The target is a bacterial NIF system FeS cluster assembly NifU N-terminal domain-containing protein.

Target sequence: MVYTEKALEHFRHPRNVGQVEKPDGKGSFGDPTCGDYIEVTIRVDDQEDRLRDVKFLIHGCAAAISTSSMMTEIAIGKTFHEALSLTDDDIVEALGGLPRRKQHCSLLGLQALQQAIGDYLLKRIMFREGIVKTEEEYEQFKAQQGFFSQMHSCDGSCEKEKP

Starting binder sequence: SPEREFKKEFKKLLEALQKSKDPKAPAVIVLLKMVYKDKDQVKRALKAVEEVKDKEVQEQLKKVKEALEKLQ

This is the structural model for those sequences.
């Protein structure tokens, strides 16, 4: 199977490219030195635990770009529960399909989104419980523990990892 | 020993969180693993577990709190 017209359109004109200003959460997946890499930033409506905005920056193939573009369009407006329930099949179906070897490229964007939501929730919890008092303290704590942004292998493809 | 009992119940809490569908559970798991060696920080982190909407997690939270009190 070749790329669908919808997938090619999302590759040529990707939605939500960039960074959210002063993001509520940040996530990344992959390794910028050895393969595909994505960064996702989010704006949260914290009364409803809902994604108000989602943006991404990516280095990757057409499948990674198109699935990440589609992922952001689906995820904006969703609650965290709904967004965390999204699967690679949901994204691929919304694009009308992908080439067989590219079926799992949607995991790149989904993993980064999941980490962005986790980053927001962890930060909120740590501030509320007094474990950190400033953004700098939170970032130092996160960097020391290798949280979210460094938990996955550098493979450069849609590697299957279980939690 | 009280220390062994705490570690046992703490591990069971992490397992319950891993099965939970509450969006906060993954962040709570990471937090608990990060502060595990500092009992005062564990106490603070356990307050975040109270907000996880999962019956099994709440049952296990109670056991961890009891085991932690025995260490003091």
């Amino acid at each position: 199977m070749v790329y669908t017209e919808k997938a090619l359109e999302h590759f040529r004109h990707p939605r939500n490219v960039g960074q959210v200003e002063k993001p509520d959460g940040k996530g990344s997946f992959g390794d910028p030195t050895c393969g595909d890499y994505i960064e996702v930033t989010i704006r949260v409506d914290d009364q409803e635990d809902r994604l108000r905005d989602v943006k991404f920056l990516i280095h990757g193939c057409a499948a990674a770009i198109s699935t990440s573009s589609m992922m952001t369009e689906i995820a904006i407006g969703k609650t965290f529960h709904e967004a965390l329930s999204l699967t690679d099949d949901d994204i691929v179906e919304a694009l009308g399909g992908l080439p067989r070897r590219k079926q799992h490229c949607s995991l790149l964007g989904l993993q980064a989104l999941q980490q962005a939501i986790g980053d927001y929730l962890l930060k909120r919890i740590m501030f509320r419980e007094g474990i950190v008092k400033t953004e700098e303290e939170y970032e130092q704590f996160k960097a020391q523990q290798g949280f979210f942004s460094q938990m996955h292998s550098c493979d450069g493809s849609c590697e299957k990892e279980k939690p | 020993s009280p220390e062994r009992e705490f570690k046992k119940e703490f591990k069971k809490l992490l397992e319950a969180l891993q099965k939970s569908k509450d969006p906060k559970a993954p962040a709570v798991i990471v937090l608990l693993k990060m502060v595990y060696k500092d009992k005062d920080q564990v106490k603070r982190a356990l307050k975040a577990v109270e907000e996880v909407k999962d019956k099994e997690v709440q049952e296990q939270l109670k056991k961890v709190k009891e085991a932690l009190e025995k260490l003091q």

All structures and binding outcomes here are computed predictions, and none has been measured in an experiment.

## Trial 1: Position 48

Making the replacement A48->N in the binder's third helix is predicted to strengthen binding. Alanine rests against the target's I125. Asparagine keeps that contact, and its amide adds hydrogen bonds to target residues R128 and E129, a plausible source of the gain. Along helix 2, some contacts form and others disappear. This design becomes the template, the best so far and the base for further replacements.

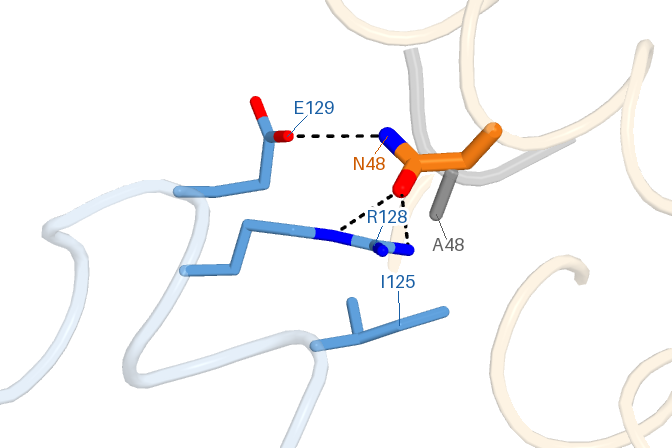
A48->N beside target I125, R128 and E129, with the old side chain in gray, the new one in orange and the target's residues in blue. The close-ups each come from a single predicted structure, whose polar contacts are dashed; some don't hold up in repeat predictions, and the text doesn't count them.

## Trial 2: Positions 14 and 47

With L14->I and K47->R, the design is expected to be a stronger binder. K47 has no stable partner in the template, whereas arginine lies against the target's R128 and forms a salt bridge with its E129. Position 14, in helix 1, makes no lasting target contact with either side chain. The new charge pair is the likelier explanation, though neither replacement is tested alone. Both enter the template.

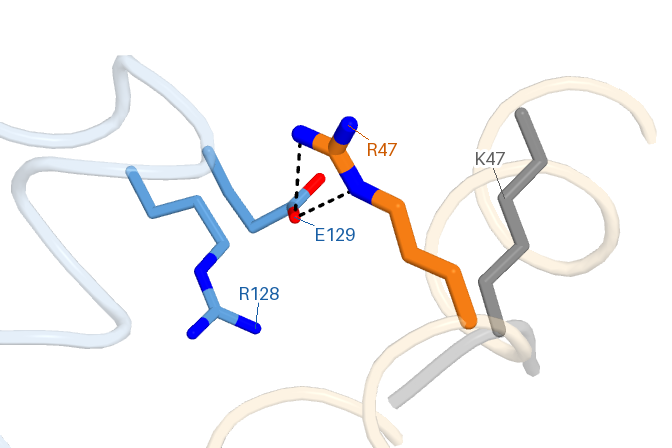
K47->R with target residues R128 and E129.

## Trial 3: Positions 23, 33 and 41

Together, P23->V, K33->R and Q41->L are predicted to weaken binding. The binder's loop residue P23 sits against target F80 and L84, and valine reaches L121 as well. Positions 33 and 41 have no consistent partners before or after. The contacts don't explain the decline, although losing proline's rigid ring could loosen the loop. The template stays as it is.

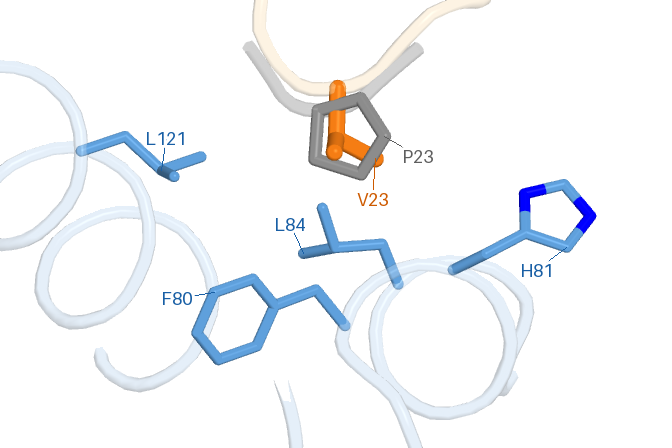
P23->V near target F80, H81, L84 and L121.

## Trial 4: Positions 41 and 55

Pairing Q41->L with K55->A makes the design less likely to bind, by the model. Neither position, in helices 3 and 4 respectively, holds a target contact in either design. The binder's N48 regains its contact with target I125, which offers no obvious reason for a setback. Both replacements are dropped.

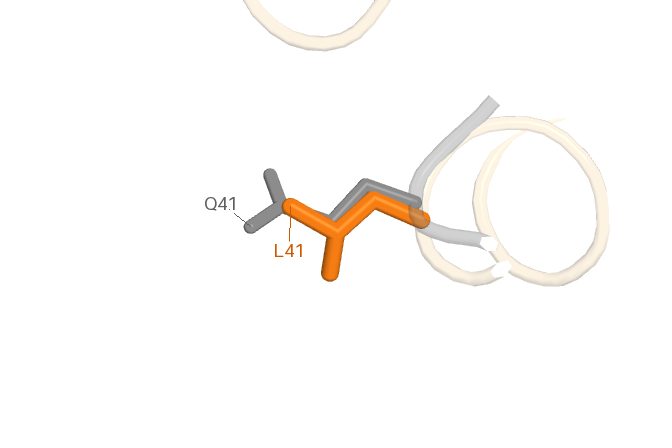
Q41->L, with no target residue close enough to draw.

## Trial 5: Positions 28 and 48

The combination of V28->I and N48->A is predicted to improve binding. In helix 2, V28 only grazes the target's I125, while isoleucine, one carbon larger, settles against it. Returning to alanine at 48 gives up the hydrogen bonds to target R128 and E129, and several contacts elsewhere shift.

Better hydrophobic packing may outweigh the lost bonds, but the two effects can't be separated. The bonds from trial 1 are evidently dispensable in this setting, and the template takes both replacements.

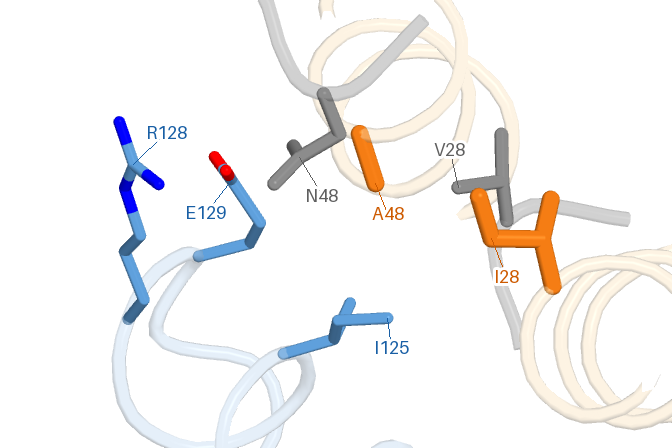
N48->A and V28->I with target I125, R128 and E129.

## Trial 6: Positions 31 and 44

A design carrying L31->I and R44->T is expected to be a much weaker binder. In the template, L31 nestles among target L122, M126 and I131, while R44 touches I131 and hydrogen bonds to the backbone of target E129. The variant cannot be placed reliably, so its contacts are unknown. Isoleucine branches closer to the backbone than leucine, and threonine lacks arginine's reach, so either could spoil the fit. Neither is kept.

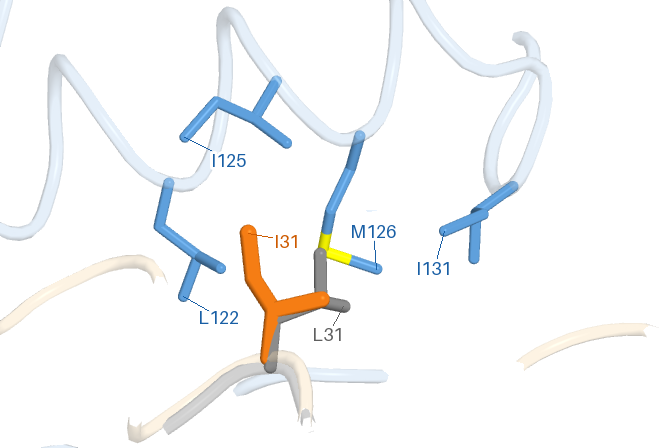
L31->I laid onto the earlier design's pose, with target L122, I125, M126 and I131.

## Trial 7: Positions 31, 35 and 45

Introducing L31->F, V35->F and A45->L is predicted to impair binding severely. L31 already occupies a hydrophobic patch, while V35 and A45 just brush target F141 and I131, respectively. All three side chains grow, and the model finds no convincing arrangement for the complex. Crowding is a reasonable guess, with no single replacement clearly responsible. The template is unchanged.

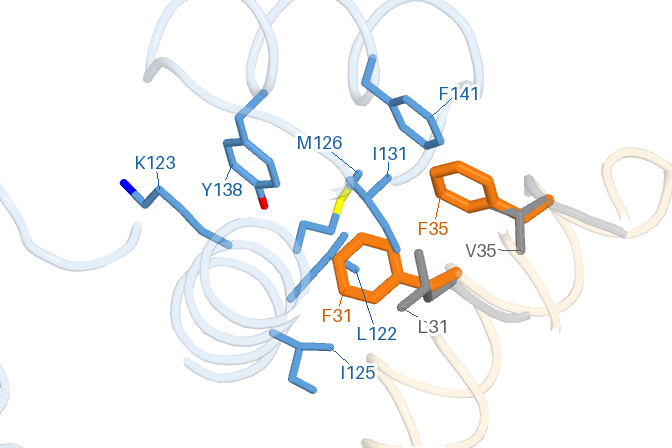
L31->F and V35->F laid onto the earlier design's pose, with target residues including L122, M126, I131 and F141.

## Trial 8: Positions 27, 31 and 51

By the model, A27->M, L31->A and E51->D leave the design far less likely to bind. The template's small A27 fits against target L121 and L122, and its E51 forms a salt bridge with target R128. The variant's placement is uncertain, but methionine may need more room than position 27 offers, and alanine at 31 removes most of a well-packed side chain. The set is discarded.

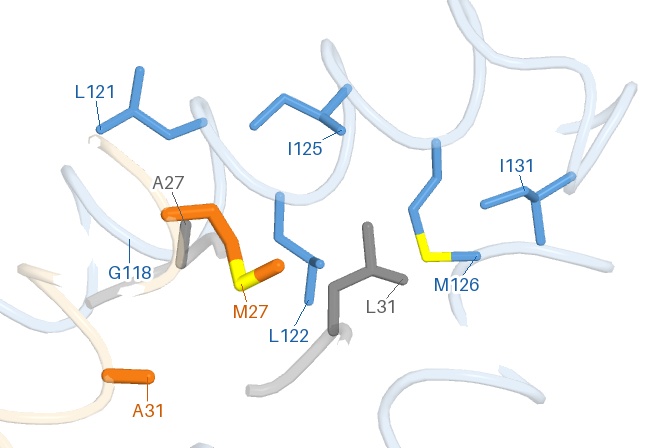
A27->M and L31->A with target G118, L121, L122, I125, M126 and I131.

## Trial 9: Position 51

On its own, E51->D leaves predicted binding about the same. Aspartate keeps the negative charge but is one carbon shorter, and the salt bridge with target R128 fades to a glancing contact. That bridge seems to contribute little, which points to positions 27 and 31 as the trouble in trial 8. The template retains E51.

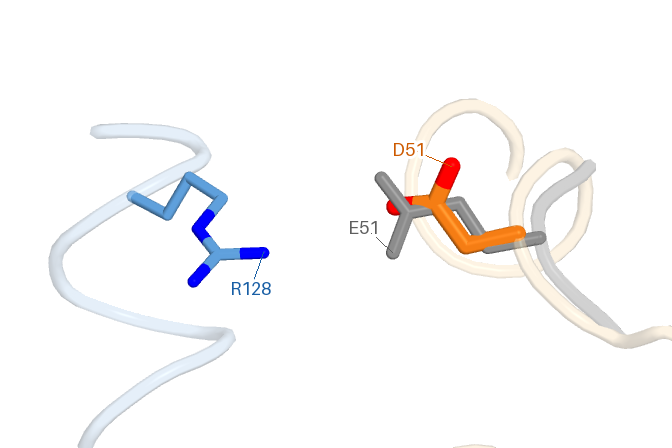
E51->D beside target R128.

## Trial 10: Position 28

The replacement I28->L yields what is expected to be a stronger binder. Both isomers lean on target I125, and the binder's A48 now also sits against target E129. Since size and hydrophobicity hardly change, leucine's shape probably suits this surface better. L28 joins the template.

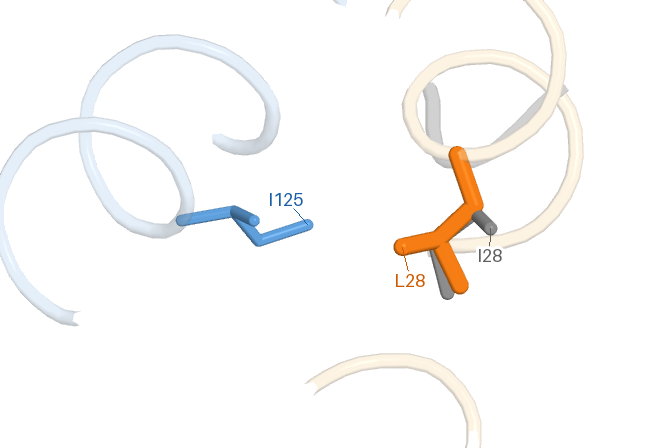
I28->L beside target I125.

## Trial 11: Positions 35, 41 and 47

Combining V35->F, Q41->E and R47->E is predicted to weaken binding sharply. In the template, V35 has no regular partner, Q41 touches target I131, and R47 pairs with target E129. No dependable structure emerges for the new complex. Glutamate at 47 would plausibly repel E129, glutamate at 41 would put a charge beside a hydrophobic residue, and phenylalanine may be too bulky. None is carried forward.

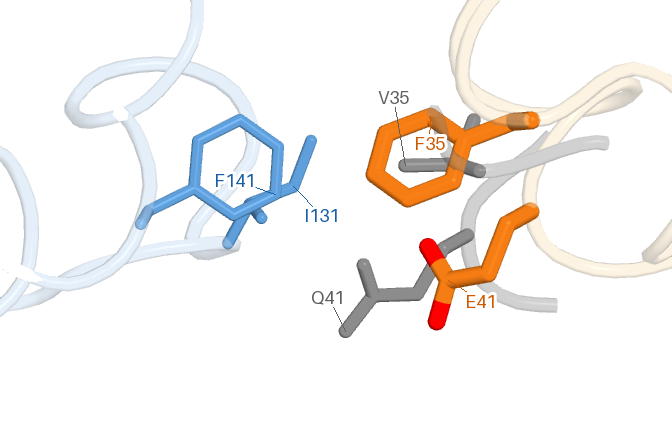
V35->F and Q41->E with target I131 and F141.

## Trial 12: Positions 27 and 45

After A27->W and A45->Y, the design is much less likely to bind, by the model. A27 lies against target L121 and L122, and A45 skims target I131. With large aromatic rings in both places, the binder has no trustworthy position on the target. As in trials 7 and 8, enlarging these alanines may hold the helices apart, although neither site is changed alone. The template keeps both alanines.

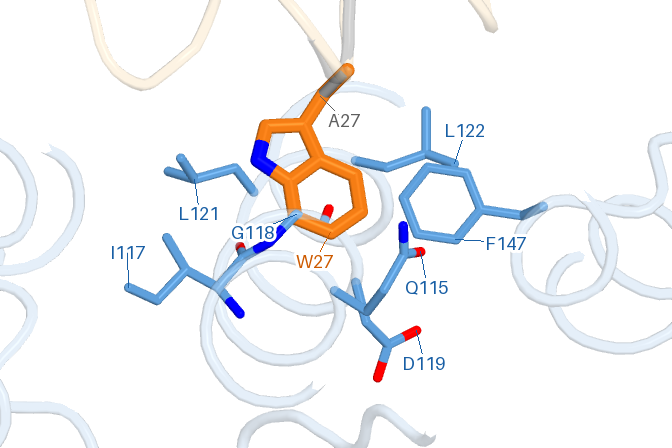
A27->W laid onto the earlier design's pose, with target residues including G118, L121, L122 and F147.

## Trial 13: Positions 30, 34 and 41

The replacements V30->F, M34->S and Q41->V are together predicted to improve binding. V30 touches target F141 and F147, and phenylalanine keeps both while extending to L122, Q145 and G146. S34 preserves methionine's contacts with target F141 and Q145, and V41 stays against target I131.

Elsewhere, binder V35 meets target F141, while R44 and R47 hydrogen bond to the target backbone at G130 and E129, respectively. The ring's broader coverage is an appealing explanation, perhaps helped by the smaller serine a helical turn away, but the credit belongs to the group. All three enter the template.

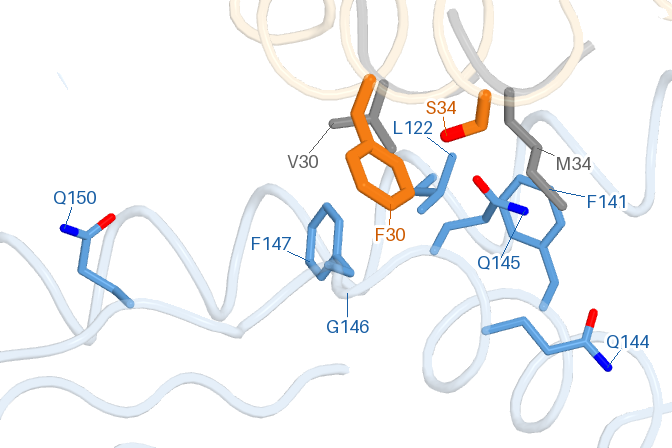
V30->F and M34->S with target residues including L122, F141, Q145, G146 and F147.

## Trial 14: Positions 30 and 48

With F30->Y and A48->M, a far weaker binder is expected. The binder docks differently. Y30 keeps target F147 but trades phenylalanine's other partners for Q115, G118 and D119. M48 touches target L121 and I125, where alanine touches I125 and E129. A hydroxyl in a hydrophobic site, extra bulk at 48, or both could drive the shift. The template stands.

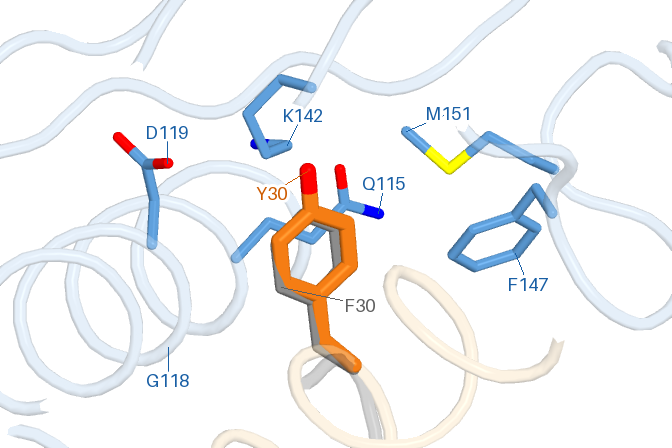
F30->Y with the old binder laid onto the new pose, near target residues including Q115, G118, D119 and F147.

## Trial 15: Position 48

A48->E alone is predicted to impair binding greatly. Alanine's contacts with target I125 and E129 give way to a salt bridge with target R124, and the binder sits in a different orientation. Neutral asparagine is accommodated here in trial 1, so glutamate's charge near E129, or its greater length, may be the problem. The new salt bridge apparently cannot make up for the displaced interface, and A48 stays.

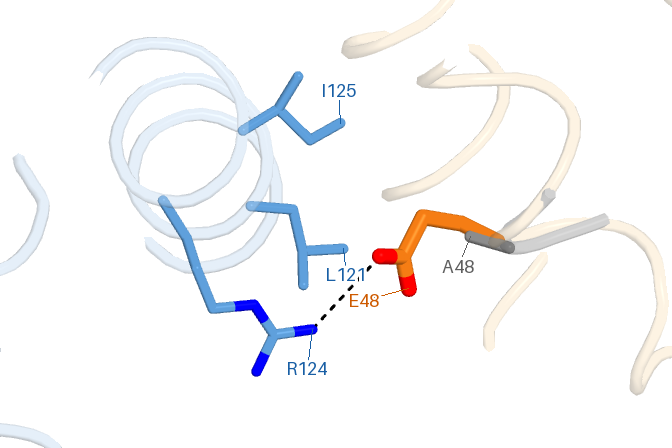
A48->E with the old binder laid onto the new pose, near target L121, R124 and I125.

## Trial 16: Positions 24, 30 and 44

The model rates a design with K24->Y, F30->W and R44->Y as far less likely to bind. Again the binder moves. Y24 adds target F80, H81 and L84 to lysine's contact with L121. W30 retains target F147 but otherwise faces G118, D119 and Q115, hydrogen bonding to the last. Y44 touches target E129 and I131 but loses arginine's bond to the G130 backbone.

Tryptophan ends up much where tyrosine does in trial 14, suggesting that neither fits phenylalanine's site, though both come with other replacements. This variant is set aside.

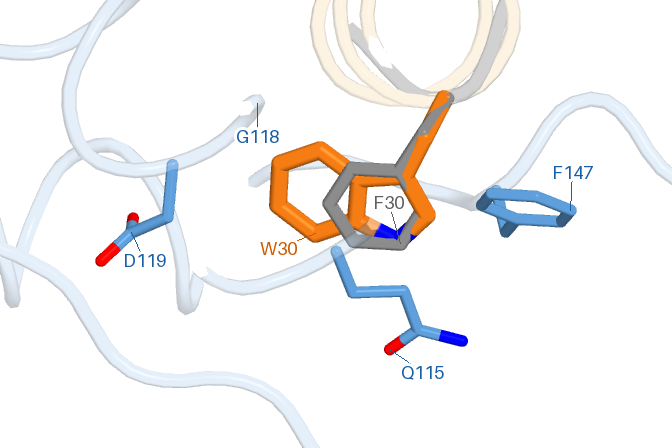
F30->W with the old binder laid onto the new pose, near target Q115, G118, D119 and F147.

## What this target wants

The best design overall comes from trial 13 and is expected to be a much stronger binder than the start. It carries L14->I, V28->L, V30->F, M34->S, Q41->V and K47->R.

Final binder sequence: SPEREFKKEFKKLIEALQKSKDPKAPALIFLLKSVYKDKDVVKRALRAVEEVKDKEVQEQLKKVKEALEKLQ

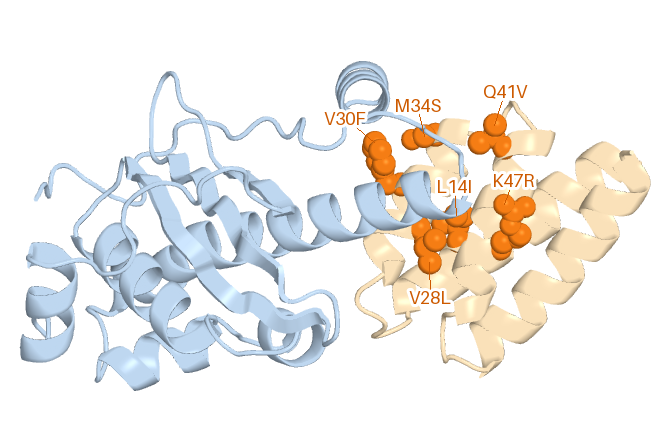
The whole final complex, with the target in pale blue, the binder in pale orange and side chains that differ from the start as orange spheres.

The predictions favor a closely fitted hydrophobic face on binder helix 2: a small A27 against target L121 and L122, leucine at 28 against I125, phenylalanine at 30 among L122, F141 and F147, and leucine at 31 reaching M126 and I131. Around this core, binder P23 meets target F80, H81 and L84, while the binder's compact S34 and V35 meet target F141.

On helix 3, they favor valine at 41 beside target I131, arginines at 44 and 47 to engage target G130 and E129, and a small, uncharged residue at 48. The salt bridge from binder position 51 appears optional.

The clearest thing to avoid is glutamate at binder position 48. Combined replacements also argue, less directly, against bulk at 27, 35, 45 or 48, giving up L31 or either arginine, and putting tyrosine or tryptophan at 30.